# Editing an antibody against a DUF4160 protein

A tryptophan sits on a strand of our target, a DUF4160 domain-containing protein from Cytophagales. Around it, the binding site takes in loops and a helix rich in charged side chains. The binder is an antibody Fv, and a script chooses its edits, applying each set to the best design so far, the parent. Every structure and binding outcome here is computed, with nothing measured in the lab.

Target: MPRVLTIQGYIFYFFAADCAERAHMHVKKGDASGKLWIKPDIAVFYLKGFKQKEKRQLLKLAEENIAQLTEYWDAYCNN

Starting antibody: VH: QVQLVQSGAEVKKPGSSVKVSCKASGGSFGEHTISWVRQAPGQGLEWMGGILALIDKTNYAQKFQGRVTITADESTSTAYMELSSLRSEDTAVYYCARRSSEPGALAFWGQGTLVTVSS VL: DIQMTQSPSSLSASVGDRVTITCRASQSIRNLLNWYQQKPGKAPKLLIYADHILQSGVPSRFSGSGSGTDFTLTISSLQPEDFATYYCQQIYKYPLTFGQGTKVEIK

Backbone model:
């Protein structure tokens, strides 16, 4: 399980099996979890257990780091 | 269910601006991109841009960059598209649309707003 | 920008006919293609996303297939209510371009 980015307590990661799907990142912090599509840009699939402020934070962080997230996905999944 | 209701038809003079509203109901606002798509009479669909309201993130088609401004107001669950420096070629029906959880799959559409630009 | 080219631009067919509409992307878009139906005076309606997945409530006579650059929408048995214009759309990269449309007319 590659952990692509950990920042402000948010962990962005994906599983090896995920390469069969559209490019995305799982995100978690404590018991809260979610899934974000990353191409062509950030899109929420779901967010569970996050407060509204946390949703803003994690989306902002994902947007600011989208090049890194996408590059890691592409390199790992040979996309 | 998600519903999108747009402001009414408008008649504008060349060189002026128009601002179309799109009020969303029946779902979370701001977590999903609202896109704006236009259609000139007898022509196809043209993607103009969109907004992810929760983080105020916009994307514009280069063709409209500099003339279009897309905004959102979370307190009223309303997105807006403003097009400036209008010309006759901007006569079209303007749609707002919201994606489902699948990226870019525009599952929910407003009823459309006819904007007529004539001198 | 990724250009989306549909063919044919229009067609006439009878009720019961099998109708095939194609969409070609100017570069690979993987499976990131949607199909929409639009009837006169109405907003577009999503039919298919991810090139082959039927949107909820869409009749099973509609199907999609494709790979990379070449995509097909098929109506297995054309019905009177299928008179409409059909659009493909790529969502691989911005701007999220549409094809020019295919008008299906009932004979």
């Amino acid at each position: 399980m590659p952990r692509v980015l950990t920042i402000q307590g948010y962990i962005f990661y994906f599983f090896a099996a995920d390469c069969a799907e559209r490019a995305h990142m799982h995100v978690k912090k404590g018991d809260a979890s979610g899934k974000l599509w990353i191409k062509p840009d950030i899109a929420v699939f779901y967010l569970k257990g996050f407060k509204q402020k946390e949703k803003r934070q994690l989306l902002k962080l994902a947007e600011e780091n989208i090049a890194q997230l996408t590059e890691y996905w592409d390199a790992y999944c040979n996309n | 269910q998600v519903q999108l209701v747009q402001s009414g038809a408008e008649v504008k003079k060349p060189g002026s601006s128009v601002k179309v509203s799109c009020k969303a109901s029946g779902g979370s606002f701001g977590e999903h991109t609202i896109s704006w798509v236009r259609q000139a009479p007898g022509q196809g669909l043209e993607w103009m841009g969109g907004i992810l309201a929760l983080i105020d993130k916009t994307n514009y088609a280069q063709k409209f960059q500099g003339r279009v401004t897309i905004t959102a107001d979370e307190s009223t669950s309303t997105a807006y598209m403003e097009l400036s420096s209008l010309r006759s070629e901007d006569t079209a029906v303007y749609y707002c649309a919201r994606r489902s959880s699948e990226p870019g799959a525009l599952a929910f559409w407003g009823q459309g707003t006819l904007v007529t630009v004539s001198s | 920008d990724i250009q989306m080219t549909q063919s044919p631009s229009s067609l006439s067919a009878s009720v019961g006919d099998r109708v095939t509409i194609t969409c070609r992307a100017s570069q690979s878009i993987r499976n990131l293609l949607n199909w929409y139906q639009q009837k006169p005076g109405k907003a577009p309606k999503l039919l298919i996303y991810a090139d082959h997945i039927l949107q909820s409530g869409v009749p099973s006579r509609f199907s999609g297939s494709g790979s990379g650059t070449d995509f097909t929408l098929t109506i297995s048995s054309l019905q009177p209510e299928d008179f409409a214009t059909y659009y493909c759309q790529q969502i691989y990269k911005y701007p999220l371009t549409f094809g020019q449309g295919t008008k299906v007319e009932i004979k």

Antibody residues are marked HC (heavy chain) or LC (light chain), and unmarked residues belong to the target. Numbering runs sequentially along each chain.

## 1. HC S101A

HC S101, in CDR-H3, lies against F45 and makes a backbone hydrogen bond to the tryptophan, W37. Next to the parent, the alanine variant is predicted to bind about equally well. It keeps the F45 contact without the hydrogen bond, so the serine seems dispensable. The parent stays.

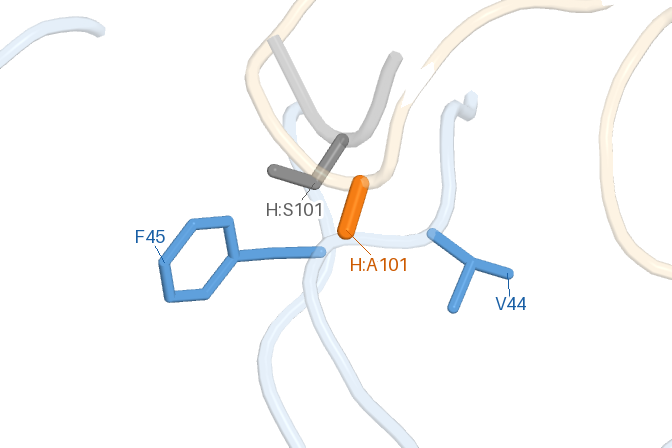
HC S101A beside V44 and F45, with the old side chain gray, the new one orange and target residues blue. Each close-up shows one of several predicted models, with close polar atoms joined by dashes; the text follows the consensus of the predictions, so the two can differ.

## 2. LC R30I

LC R30, in CDR-L1, has no lasting contact with the target. With isoleucine there, modelled binding is about as strong as the parent's. The new side chain finds no partner either, which probably explains the tie, and the edit is dropped.

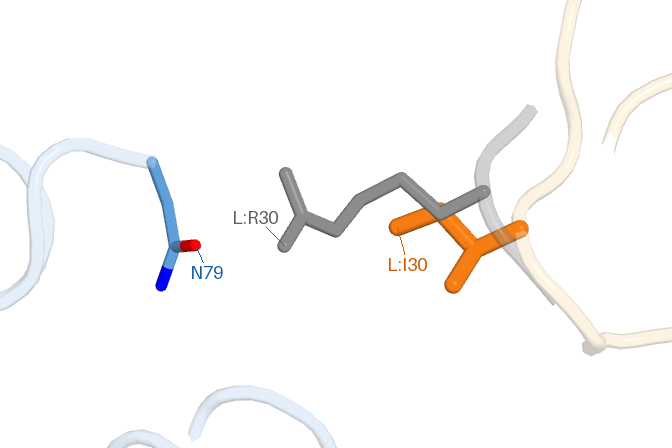
LC R30I near target N79.

## 3. HC P103L + LC Y92V

HC P103 rests on W37, while LC Y92 grazes P40. Introduced together, these edits are a large setback for predicted binding. The variant cannot be placed reliably on the target, so no contacts tell us whether one edit or the pairing is responsible. Neither is kept.

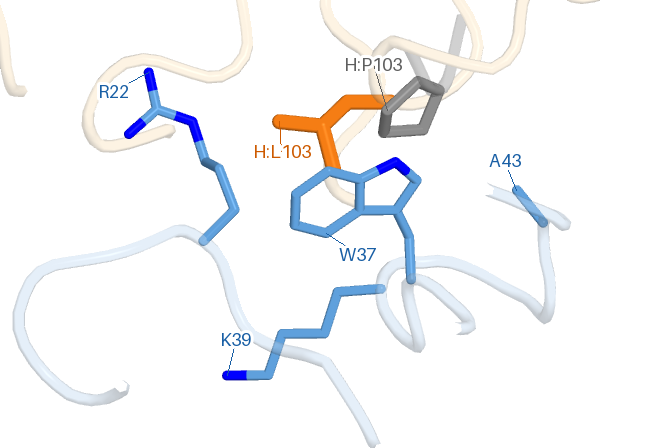
HC P103L with target R22, W37, K39 and A43.

## 4. HC I55P + LC R30N + LC Y92L

HC I55, in CDR-H2, lies across L59, K60 and E63 on the target helix. LC R30 is unengaged, and LC Y92 brushes P40. This variant is expected to bind less tightly than the parent, which stays.

The proline reaches L59 and E63 but misses K60, and the LC contacts hardly change. HC E74 gains a hydrogen bond to Q52, but HC L54 loses its backbone bond to R56 and HC K57 its salt bridge to E63. Proline restricts the backbone and may unsettle this loop, though it is not tested alone.

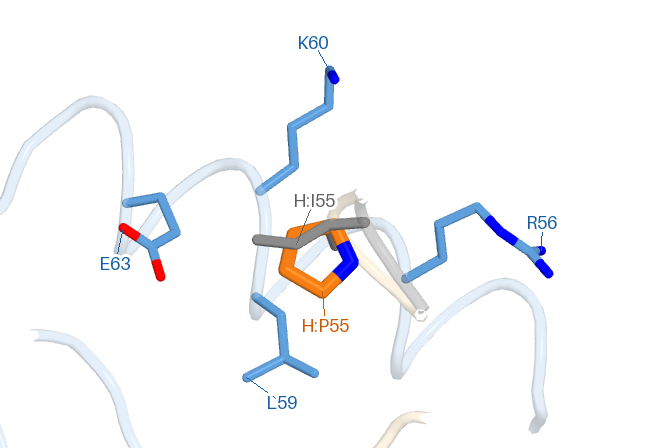
HC I55P against target R56, L59, K60 and E63.

## 5. HC L54D + HC I55K + LC R30L

HC L54 nestles among K55, R56 and L59, with its backbone bonded to R56. HC I55 covers the next stretch of helix, and LC R30 is free. Next to the parent, the variant is predicted to bind far worse, and it is discarded.

No dependable complex emerges. Charged helices can still offer greasy surfaces, here L59 and the carbon stems of lysine and arginine, and covering those with two new charges is plausibly costly.

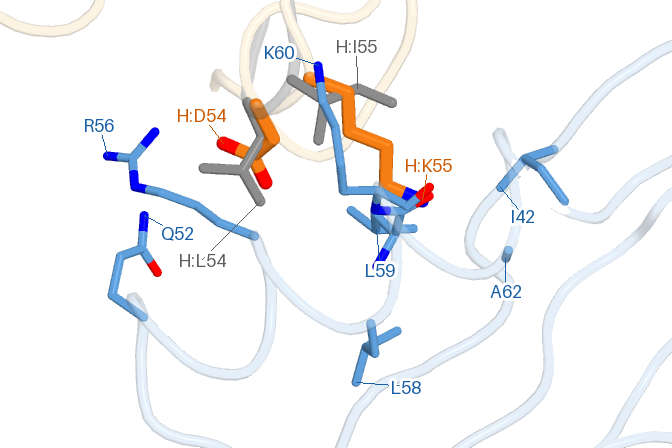
HC L54D + HC I55K laid onto the parent's pose, near target Q52, R56, L59 and K60.

## 6. HC E102D + HC P103I + LC Y49T

HC E102 forms a salt bridge with R22, HC P103 touches W37, and the framework residue LC Y49 has no regular partner. In the model, this variant binds about as strongly as the parent, so it is not adopted.

HC D102 now meets F45, the backbone of HC I103 bonds to R22, and LC T49 stays clear. CDR-H3 seems able to trade one hold on R22 for another.

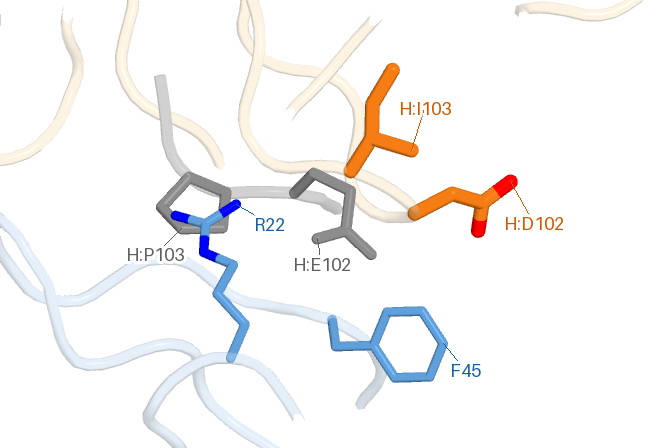
HC E102D + HC P103I near target R22 and F45, with the parent laid onto the new pose.

## 7. LC A50Q + LC Y94F

LC A50 just reaches R22, and LC Y94 leans on P40 and D41. The pair is a neutral change for computed binding and is left behind. The glutamine loses touch with R22, while phenylalanine keeps both of the tyrosine's contacts, suggesting that the ring matters more than its hydroxyl.

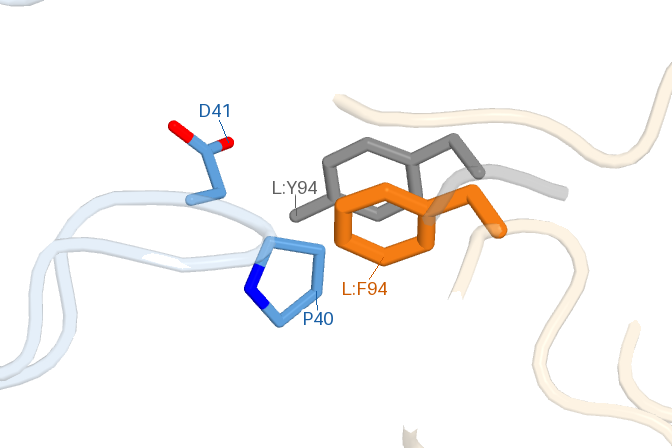
LC Y94F beside target P40 and D41.

## 8. HC L54W + HC P103W

Tryptophans replace HC L54, which sits among K55, R56 and L59, and HC P103, which meets W37. The variant is expected to bind far less tightly than the parent and is dropped. Its placement is too uncertain to read contacts from, but the largest side chain may simply not fit at one or both positions.

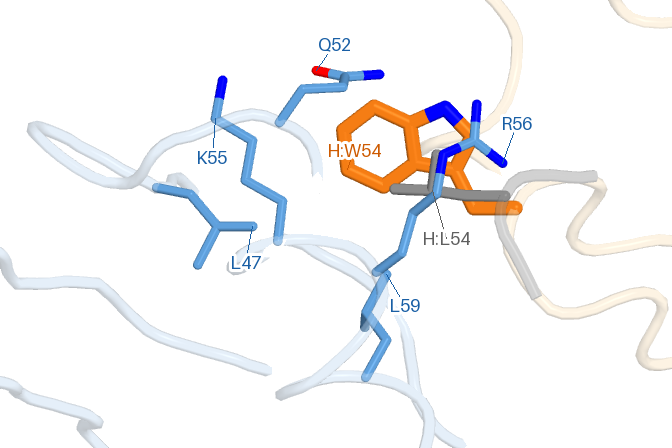
HC L54W near target Q52, K55, R56 and L59.

## 9. HC P103L + LC R30D + LC Y92I

The parent has HC P103 on W37, LC R30 free and LC Y92 skimming P40. Next to it, this variant is predicted to bind about equally well, so the parent stays.

HC L103 bonds to R22 through its backbone, HC E102 picks up W37 and F45, and HC H32 meets V44. LC D30 and LC I92 both brush K39. Leucine at HC 103 can evidently be tolerated, so it alone does not explain design 3.

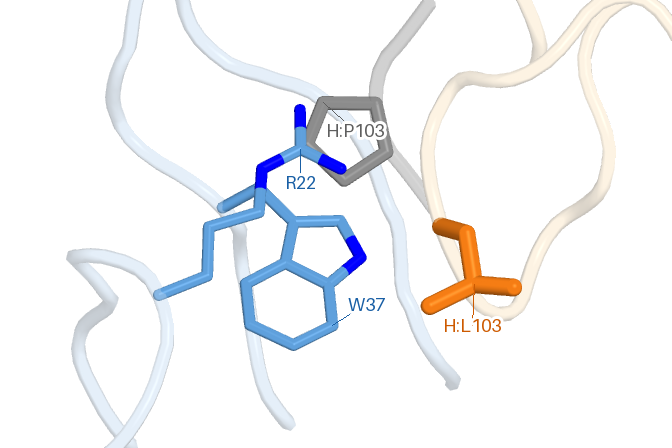
HC P103L near target R22 and W37, with the parent laid onto the new pose.

## 10. HC L52F + HC G104N

HC L52 only grazes I42, and HC G104 makes no lasting contact. Modelled binding is stronger than the parent's, and this variant becomes the new parent.

The phenylalanine spans I42 and L59, while the asparagine lightly touches R22, K39, P40 and A43. Fuller cover of a hydrophobic patch is an appealing explanation, though the edits share the credit. The gain comes despite LC R30 now sitting near the like-charged K39.

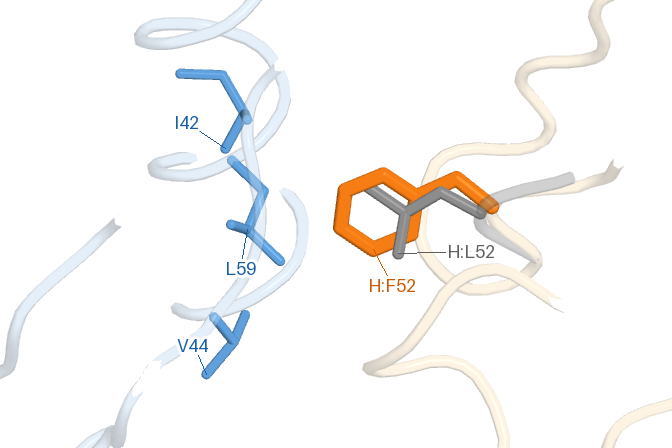
HC L52F with target I42, V44 and L59.

## 11. HC E31R

HC E31, in CDR-H1, forms a salt bridge with K55. Introduced alone, the arginine is a major setback for predicted binding and is not kept. The model finds no convincing arrangement, most likely because an attraction to K55 has become a repulsion.

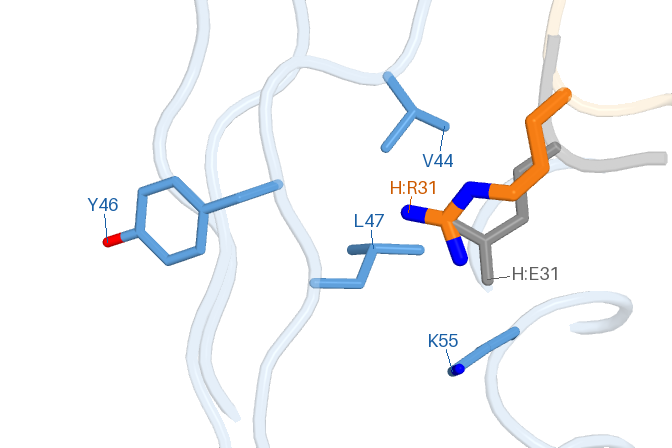
HC E31R near target V44, Y46, L47 and K55.

## 12. HC K57N + HC E102M + HC N104D

HC K57 forms salt bridges with both D41 and E63. In this parent HC E102 lies against F45, and HC N104 makes its light contacts around P40. The variant is expected to bind far less tightly, so the parent stands.

Methionine keeps F45, and LC Y94 gains a hydrogen bond to D41. HC D104 pairs with R22, though that arginine is now also close to the positive HC R99. HC N57 only brushes the two acids, and losing both bridges is a likely, if unisolated, cost.

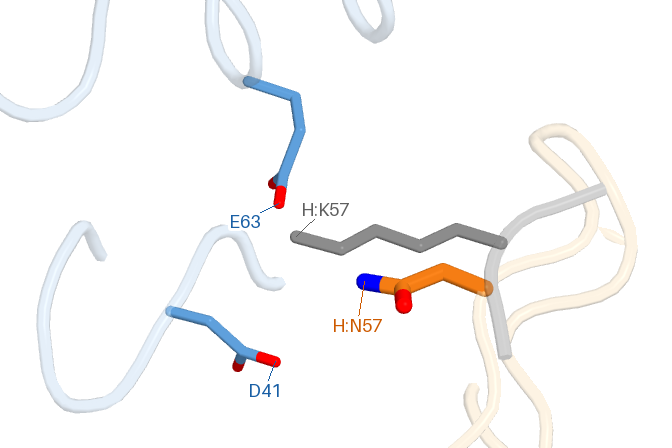
HC K57N beside target D41 and E63.

## 13. LC I91D

LC I91, in CDR-L3, makes glancing contact with R22 and P40. Next to the parent, the aspartate variant is predicted to bind far better, and it takes over.

The aspartate itself only skims K39 and P40. Elsewhere, HC N59 bonds to D41, HC R99 settles on P40, and the HC P103 backbone bonds to R22, while HC L54 lets go of K55 and HC K57 loses its D41 bridge. An acid may suit the positive surroundings of R22 and K39, but its own contacts do not explain so large a gain.

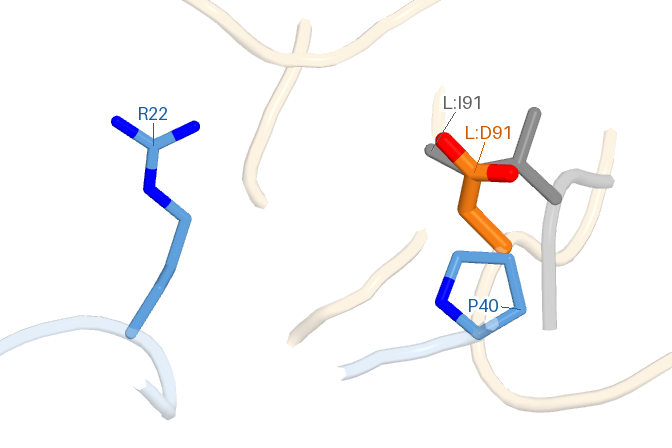
LC I91D near target R22 and P40.

## 14. HC T33I + LC K93V

HC T33 has no regular partner, and LC K93 brushes P40. Computed binding is about as strong as the parent's, and neither edit goes forward here. The isoleucine just reaches I42 and A43, and the valine still brushes P40. R22 loses its bridge to HC E102 and its contact with LC Y49, perhaps offsetting any small gain.

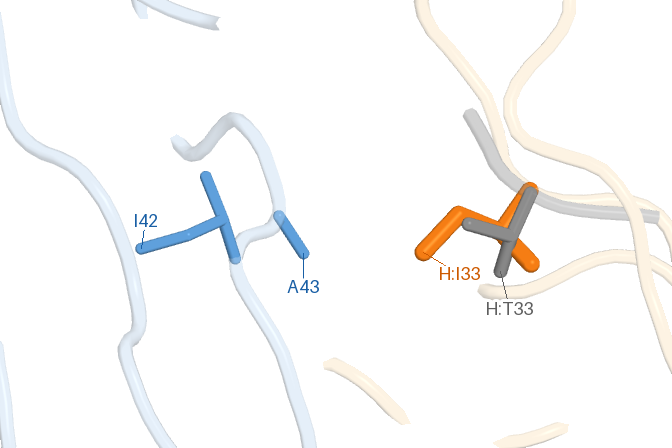
HC T33I near target I42 and A43.

## 15. HC S101A + HC P103S + LC K93V

HC S101 touches F45 and bonds to W37 through its backbone, HC P103 makes a backbone bond to R22, and LC K93 grazes P40. Together the edits are an improvement for predicted binding, and all three are carried forward.

Each new residue keeps the old one's contacts. HC E102 swaps its R22 salt bridge for a backbone bond, LC A50 closes on R22, and HC K57 regains D41, though LC L96 leaves P40. The alanine and valine featured in earlier ties, which hints that serine lets CDR-H3 settle better, but it is never tested alone.

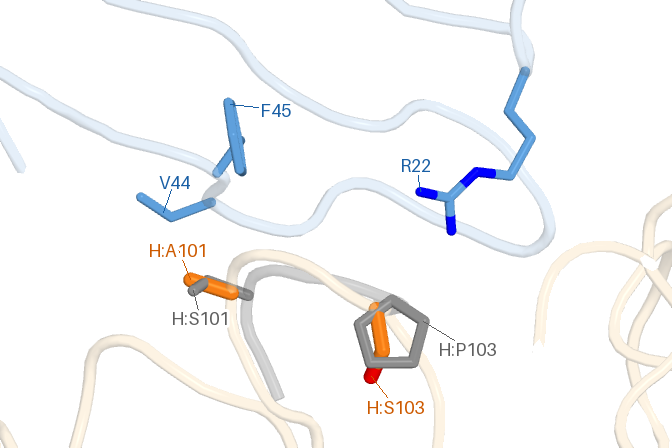
HC S101A + HC P103S with target R22, V44 and F45.

## 16. HC F52L + HC S103P + LC L32P

HC F52 covers I42 and L59, the HC S103 backbone bonds to R22, and LC L32 lies against R22 and K39. This variant is expected to bind far less tightly than the parent and is set aside.

The leucine retains only a light touch on I42. HC P103 keeps the backbone bond, but LC P32 loses K39. Hydrogen bonds from HC E102 to R22 and HC N104 to K39 also vanish, and new contacts by HC E31 and HC L54 apparently cannot compensate. Any of the three edits could contribute.

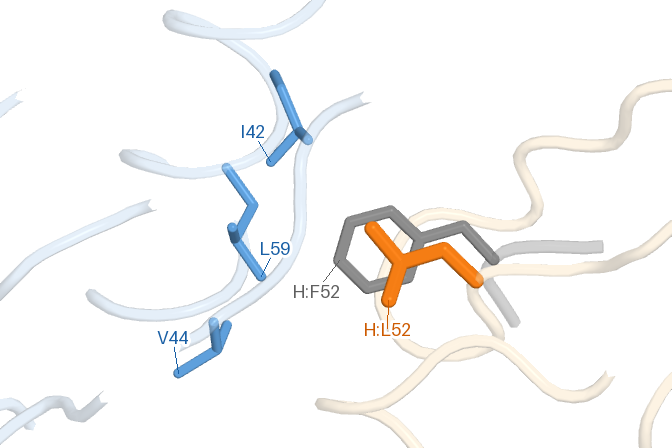
HC F52L with target I42, V44 and L59.

## What the predictions favor

The best overall is design 15, predicted to bind far better than the start, with a confidently modelled interface. It carries HC L52F + HC S101A + HC P103S + HC G104N + LC I91D + LC K93V.

Final antibody: VH: QVQLVQSGAEVKKPGSSVKVSCKASGGSFGEHTISWVRQAPGQGLEWMGGIFALIDKTNYAQKFQGRVTITADESTSTAYMELSSLRSEDTAVYYCARRSAESNALAFWGQGTLVTVSS VL: DIQMTQSPSSLSASVGDRVTITCRASQSIRNLLNWYQQKPGKAPKLLIYADHILQSGVPSRFSGSGSGTDFTLTISSLQPEDFATYYCQQDYVYPLTFGQGTKVEIK

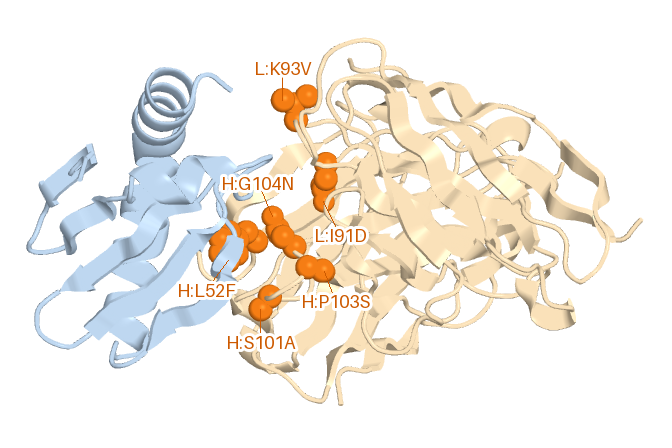
The final complex, with the target pale blue, the antibody pale orange and side chains that differ from the start as orange spheres.

Along the target helix, the predictions favor hydrophobic cover ringed by matched charges. An aromatic at HC 52 spans I42 and L59, with medium-sized aliphatic residues at HC 54 and 55. Acids at HC 31 and 74 meet K55 and R56, and a lysine at HC 57 bridges D41 and E63.

Around W37, F45 and R22, CDR-H3 relies largely on backbone hydrogen bonds, and the best design has small residues at HC 101 and 103. The loop from K39 to D41 takes hydrogen bonds from HC N59, HC N104 and LC Y92, a leucine at LC 32 and a ring at LC 94. Aspartate at LC 91 gives the clearest single-edit gain.

The clearest thing to avoid is a positive charge facing K55. Charge, great bulk or proline at HC 54 and 55, loss of the HC 57 lysine, and proline at LC 32 also look unfavorable, though each is seen only alongside other edits.